Designing a minibinder against an archaeal CopG domain protein

Our target is a ribbon-helix-helix protein CopG domain-containing protein from Archaea.

Target sequence: MITISARIDKEIAEEIERIVKKKGVDRSAVIRELLKIGIQEFKLREALELVRERRITVWKAAEIAGLSYREMLEKFREHNVPFPITEEELARELEEISSE

Starting minibinder sequence: MTPNERKAAWARRERRRLNRIAGRLARAFPARSLPRPEWLRLALAHRGAFVRLEGFQDALRDGRSTSGFSRARHLRTLDDIERALDQ

Predicted complex (target, then binder):
Amino acid sequence: MITISARIDKEIAEEIERIVKKKGVDRSAVIRELLKIGIQEFKLREALELVRERRITVWKAAEIAGLSYREMLEKFREHNVPFPITEEELARELEEISSE
Amino acid sequence: MTPNERKAAWARRERRRLNRIAGRLARAFPARSLPRPEWLRLALAHRGAFVRLEGFQDALRDGRSTSGFSRARHLRTLDDIERALDQ
């Protein structure tokens, strides 16, 4: 475990303290969980952008985001990311699935 | 085994079958033994079956009802794809 120091806005600090008071848990534990959630969201957004740019398949995006294939497809619908259906992209995805 | 354990085991076998079919479809591209429109139809059918089976697996994992999933439809779909690939 390592220490990282950061200055945060007063409003964010107040929200953290509200969560600590409400849940009765250690402040460091709250911060760790919030960072974990934020990192997971960041990976999802990165994966979505890479697919939008046609740099990876949906299958690979699901791997990066830590989601099932079905869940990843639902995320594309939620974020209005066009899902390209070229035969070449579909064939590449099928090859990746077969390697599982 | 409990009923849900049997369902989960069945789904894992069907997922392995779908993975094998994916490899067959990938190797058939670009339309070696199949016209491109037929290849695309089969690839999309495979994708639909894959998504439906994952939904079944998710429901089992989450303790939700699986009654919306048709095993018969799933098996017919996979059989049809394999039959087309065998020609």

Every structure and binding outcome here is a computed prediction about the interface, and none has been checked by experiment.

1. We begin with two replacements in the binder's second helix, A43G and F50A. Predicted binding is much weaker, so the starting design remains our best so far, the incumbent. In that design, Ala43 rests against the target's Leu90, and Phe50 lies against the target's Trp59 and Tyr69. The mutant cannot be placed on the target with confidence. Glycine tends to loosen a helix, and alanine cannot fill the space of an aromatic ring, so either replacement could be responsible.

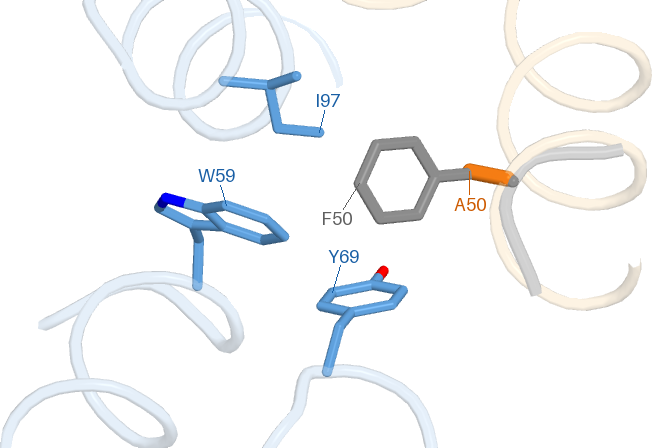
The F50A replacement near target Trp59, Tyr69 and Ile97, with the old side chain in gray, the new one in orange and the target's residues in blue. Only one of the repeated predictions is pictured each time, with dashes for its possible hydrogen bonds; the text goes by what most predictions agree on, which may be fewer bonds.

2. Next comes A22S, in the binder's first helix. Predicted binding is essentially unchanged, and we keep the incumbent. Ala22 sits against the target's Leu94, Ile97 and Ser98. Serine keeps those neighbours and adds a hydrogen bond to the backbone of Leu94, while elsewhere binder Arg47 forms a salt bridge with target Glu93. Notice that extra polar contacts need not bring a gain, perhaps because the groups involved must give up water to make them.

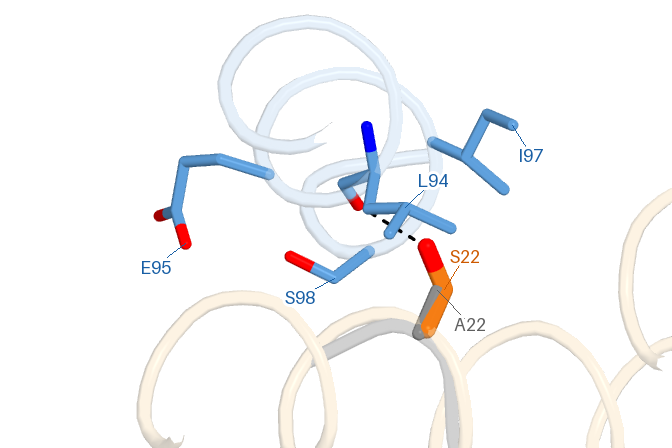
The A22S replacement beside target Leu94, Glu95, Ile97 and Ser98.

3. Now we pair A22V in the first helix with R47S in the second. This is expected to reduce affinity sharply, and neither is kept. No reliable bound arrangement emerges, so we can only reason from the old contacts. Valine puts a branched side chain where alanine fits against target Leu94, Ile97 and Ser98, and may crowd them. Serine is probably too short to reach target Tyr69, which Arg47 both leans on and hydrogen bonds to. We cannot separate the two effects.

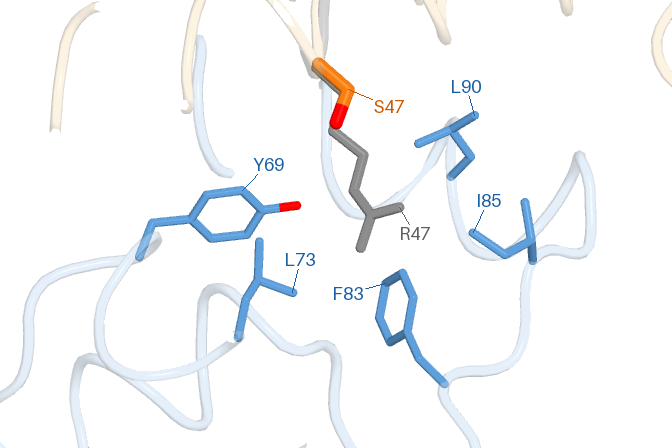
The R47S replacement, laid onto the earlier design's pose, with target Tyr69, Leu73, Phe83, Ile85 and Leu90.

4. This mutant carries A26I in the first helix and F29H in the loop that follows. Its predicted binding is far weaker, and the incumbent stands. Ile26 touches target Leu94 and Glu95, just as alanine does. His29, however, trades phenylalanine's packing against target Glu87, Glu88 and Ala91 for a hydrogen bond to Glu87. Other contacts shift too: binder Asn19, Leu40 and Leu44 settle against target Ile97, Glu87 and Leu90 respectively, while binder Ala43 leaves Leu90. The lost loop packing may be the cost, or the larger isoleucine may nudge the binder out of position.

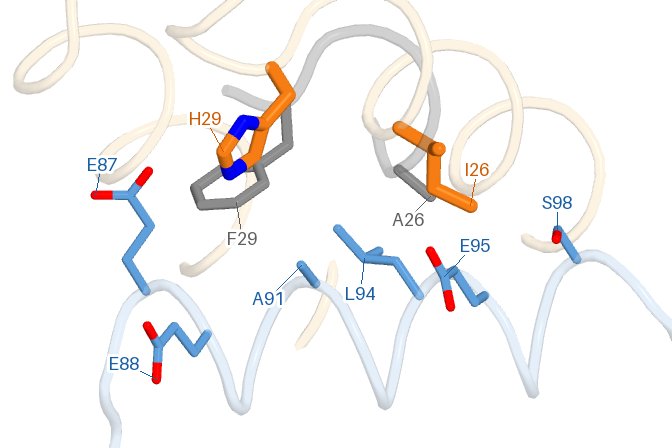
The A26I and F29H replacements with target Glu87, Glu88, Ala91, Leu94, Glu95 and Ser98.

5. Take G23D and L40P together, in the first and second helices respectively. We get a large drop in predicted affinity, and both are discarded. Neither original residue makes much contact: Gly23 only grazes target Leu94 and Ser98, and Leu40 only grazes target Glu87 and Leu90. Yet the mutant has no dependable placement on the target. Proline may disrupt the second helix, since it cannot donate a backbone hydrogen bond, and aspartate may be repelled by an already acidic stretch of the target.

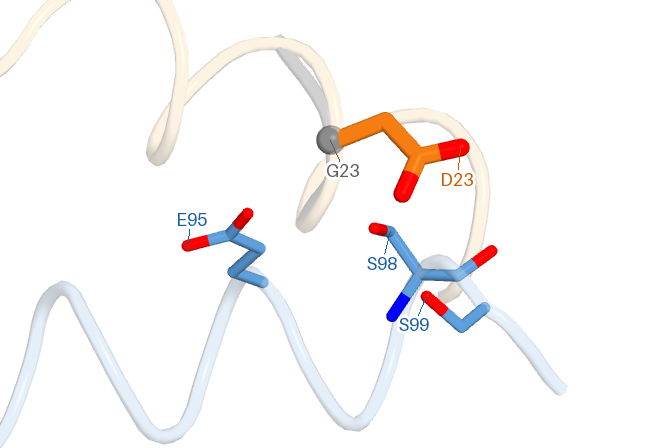
The G23D replacement, superimposed on the earlier design's pose, near target Glu95, Ser98 and Ser99.

6. Here two neighbours in the second helix change, H46K and R47Y. The pair is expected to reduce affinity greatly, so we stay with the starting design. There, His46 contacts target Leu94, and Arg47 packs and hydrogen bonds with target Tyr69. The mutant's complex is too uncertain for us to read new contacts from it. Plausibly a charged lysine is a poor partner for leucine, or a stiff tyrosine ring cannot follow the path of a flexible arginine.

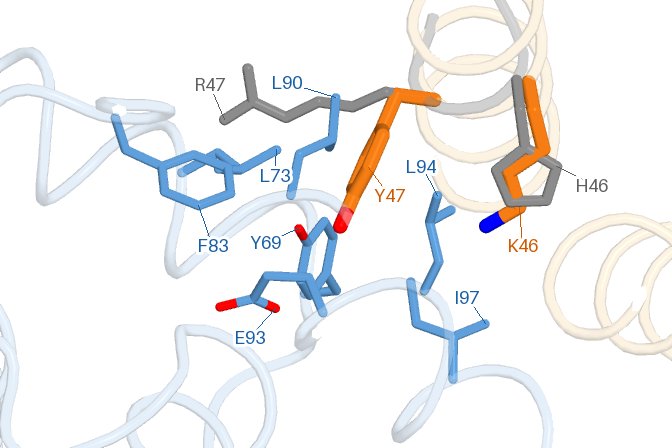
The H46K and R47Y replacements among target Tyr69, Leu73, Phe83, Leu90, Glu93, Leu94 and Ile97.

7. We turn to A22T in the first helix, with D58E in the second. Predicted binding comes out much weaker, and the mutant is set aside. Thr22 retains alanine's contacts with target Leu94, Ile97 and Ser98. Glu58, like the aspartate before it, forms a salt bridge with target Arg70 and sits near the like charge of Glu71, and it adds a hydrogen bond to target Ser68. The visible loss is binder His46 coming away from target Leu94. Threonine's branch might cause that shift, but the contacts do not explain so large a drop.

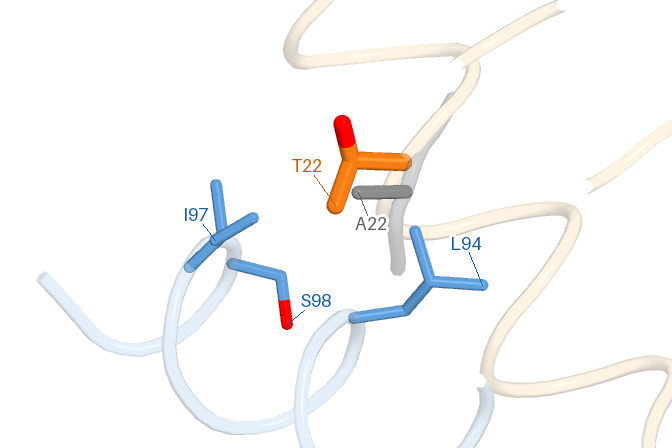
The A22T replacement next to target Leu94, Ile97 and Ser98.

8. Consider L40F and F50L, both in the second helix. Predicted affinity stays about level, so the incumbent holds. Phe40 makes real contact with target Glu87 and Leu90, which leucine hardly reaches, and Leu50 keeps phenylalanine's contacts with target Trp59 and Tyr69. The salt bridge from binder Arg47 to target Glu93 also appears. Position 50 may therefore not need an aromatic ring, although a gain at one site could be hiding a loss at the other.

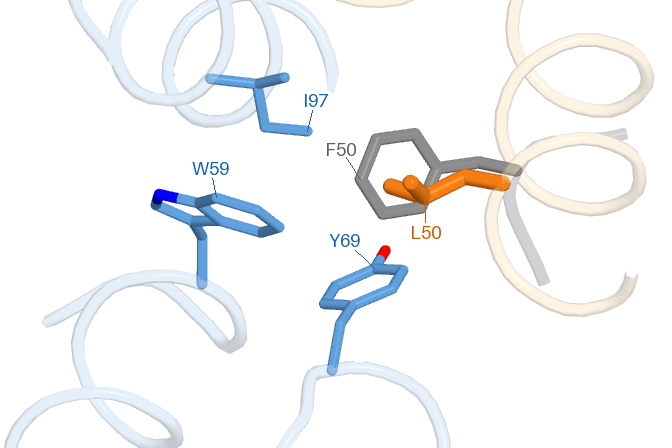
The F50L replacement facing target Trp59, Tyr69 and Ile97.

9. Now a single replacement in the first helix, N19F. Predicted binding is stronger, and this mutant becomes the incumbent. Asn19 merely brushes target Ile97, Ser98 and Glu100, whereas Phe19 lies against target Trp59, Ile97 and Glu100. The likely benefit is that a large nonpolar ring covers tryptophan and isoleucine surface that a small amide leaves open. Elsewhere, binder Phe50 loses touch with target Tyr69, and binder Arg47 gains the salt bridge to target Glu93. That bridge also appears in mutants 2 and 8 without a gain, which makes the ring the better explanation.

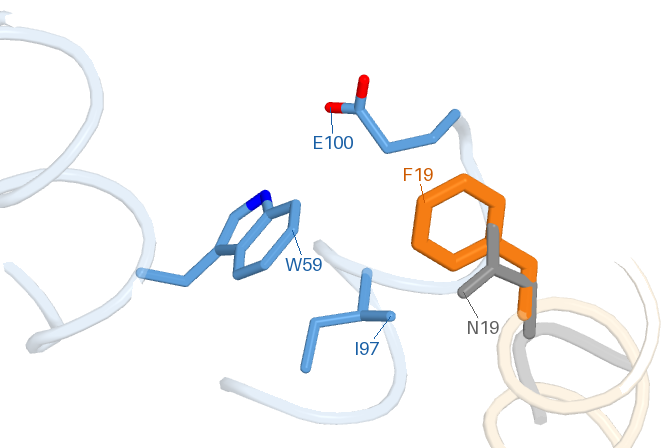
The N19F replacement with target Trp59, Ile97 and Glu100.

10. With Phe19 in place, we try R15K in the first helix. It makes no appreciable difference to predicted binding, and Arg15 stays. Arginine has only a glancing contact with target Trp59, and lysine has no consistent contact at all. Binder Phe50 meanwhile regains target Tyr69. Position 15 seems to lie at the rim of the interface, where exchanging one positive side chain for another matters little.

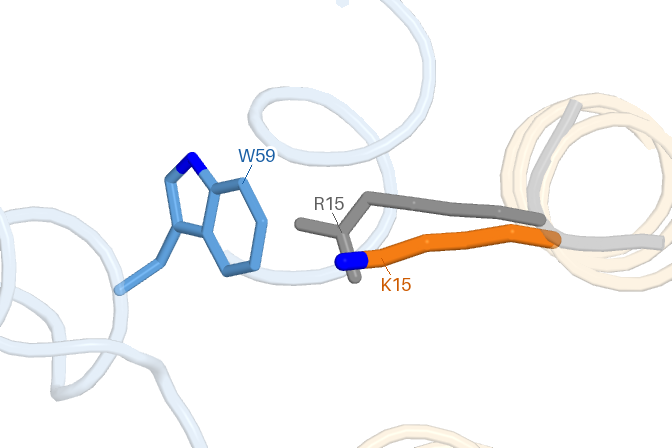
The R15K replacement and target Trp59.

11. Back in the second helix, we have L40H with F50M. Together they are expected to enhance affinity, and both join Phe19 in the new incumbent. Where Leu40 scarcely meets the target, His40 hydrogen bonds to the backbone of target Ile85 and rests on Glu87. Where Phe50 contacts only target Trp59, Met50 reaches Trp59, Tyr69 and Ile97. Binder Arg36 also gains packing against target Glu87, and binder Arg47 against target Leu73. Histidine may suit the exposed backbone of a loop, and flexible methionine may mould itself to the nonpolar patch it shares with Phe19. The credit goes to the pair, since neither is tested alone.

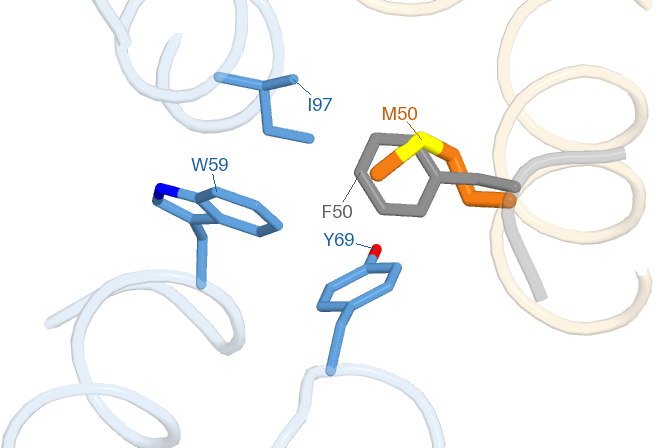
The F50M replacement alongside target Trp59, Tyr69 and Ile97.

12. Our next mutant is A26S, in the first helix. Its predicted binding roughly matches the incumbent's, so alanine is retained. Both side chains sit against target Leu94 and Glu95, and the hydroxyl finds no new hydrogen bond with the target. As at position 22, serine appears small enough to fit without offering an advantage.

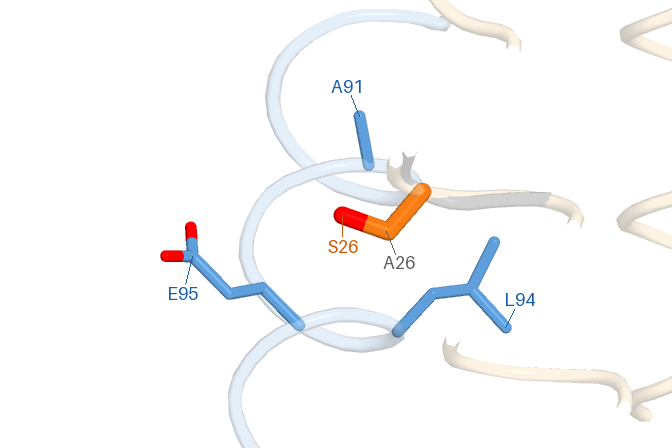
The A26S replacement near target Ala91, Leu94 and Glu95.

13. F19N puts the starting residue back into the first helix. Predicted binding is much weaker, and we keep Phe19. The ring's packing against target Trp59, Ile97 and Glu100 gives way to faint contact with Ile97, Ser98 and Glu100. Because nothing else is replaced, this isolates position 19: phenylalanine still matters with His40 and Met50 present, presumably because of the nonpolar surface it buries.

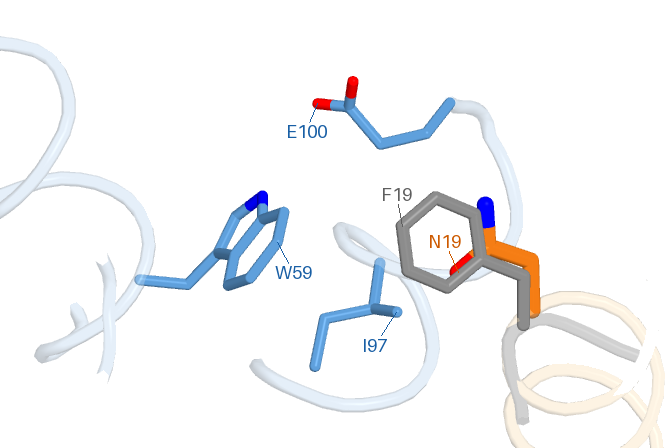
The F19N replacement with target Trp59, Ile97 and Glu100.

14. We now combine F29N in the loop with R47K in the second helix. Affinity is predicted to fall steeply, and neither is carried forward. Asn29 hydrogen bonds to target Glu87 and still touches Ala91, but lacks the ring's packing against Glu87 and Glu88. Lys47 preserves arginine's interactions with target Tyr69 and Glu93 but loses Leu73, while binder His40 picks up target Leu90. As in mutant 4, a polar residue at position 29 exchanges packing for a hydrogen bond. That suggests the phenylalanine matters, though each time a second replacement could share the blame.

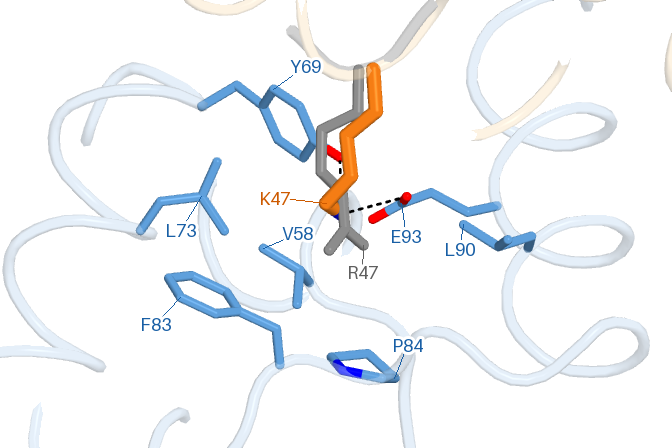
The R47K replacement among target residues including Tyr69, Leu73, Phe83, Leu90 and Glu93.

15. F19Y and L25I both fall in the first helix. This mutant is expected to reduce affinity, so the incumbent remains. Tyr19 keeps phenylalanine's partners, target Trp59, Ile97 and Glu100, and Ile25 contacts target Leu94 as leucine does. The losses are in the binder's second helix: Arg36 stops packing against target Glu87, His40 loses its hydrogen bond to target Ile85, and Leu44 leaves target Leu90. The added hydroxyl or the altered branching may tilt the binder, but the local contacts do not tell us which.

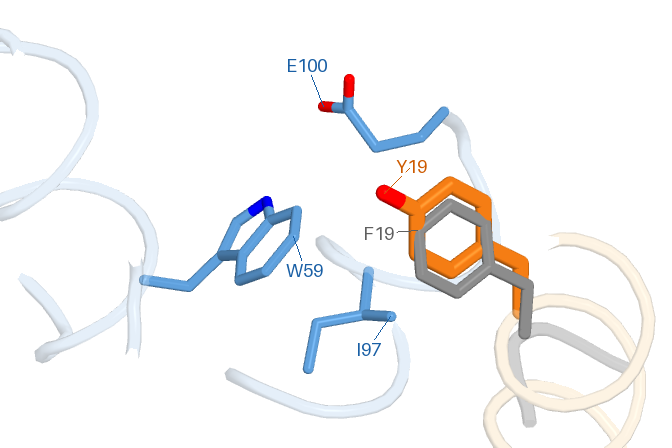
The F19Y replacement beside target Trp59, Ile97 and Glu100.

16. Now E54R, in the second helix. Predicted binding is far weaker, and the replacement is dropped. Glu54 lies against target Tyr69 and hydrogen bonds to the backbone of Tyr69 and Arg70, at the start of a target helix. With arginine there, no convincing complex is modelled. The start of a helix exposes backbone NH groups that suit a carboxylate. Arginine cannot accept those hydrogen bonds and would bring positive charge close to target Arg70, which probably accounts for the result.

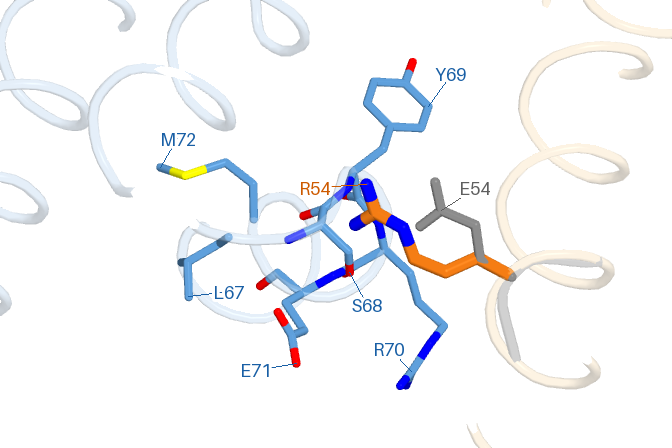
The E54R replacement, laid onto the earlier design's pose, with target residues Leu67 through Met72.

The best design overall is mutant 11, which carries N19F, L40H and F50M. Its interface is confidently modelled, and its predicted binding is much stronger than that of the starting design.

Final sequence: MTPNERKAAWARRERRRLFRIAGRLARAFPARSLPRPEWHRLALAHRGAMVRLEGFQDALRDGRSTSGFSRARHLRTLDDIERALDQ

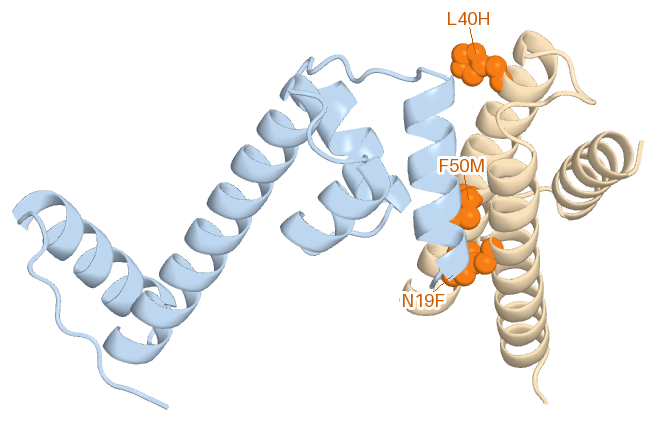
The whole final complex, with the target in pale blue, the binder in pale orange and the side chains that differ from the start as orange spheres.

So what does this target want from a binder? Around its Trp59, Tyr69 and Ile97, the predictions favor substantial nonpolar side chains. Phenylalanine at binder position 19 has the clearest support. Methionine at 50 is favored in combination with histidine at 40, which reaches the backbone of target Ile85.

Along the target helix from Glu87 to Ser98, they favor small residues, alanine or serine, at binder positions 22 and 26, and apparently a phenylalanine at 29. Binder Leu25, Trp39, Ala43, Leu44 and His46 complete that surface, although none is tested on its own.

Among the polar contacts, they favor keeping binder Glu54 against the backbone of target Tyr69 and Arg70, and probably binder Arg47, which spans target Tyr69, Leu73 and Glu93. Binder Arg36 and Asp58 add salt bridges to target Glu87 and Arg70 respectively.

The predictions argue most directly against asparagine at binder position 19 and arginine at 54. From paired replacements, and so less certainly, they also disfavor branched residues at 22 and 26, polar residues at 29, alanine at 50, and glycine or proline within the second helix. Throughout, an added hydrogen bond or salt bridge is no guarantee of stronger predicted binding, especially when packing is given up to make it.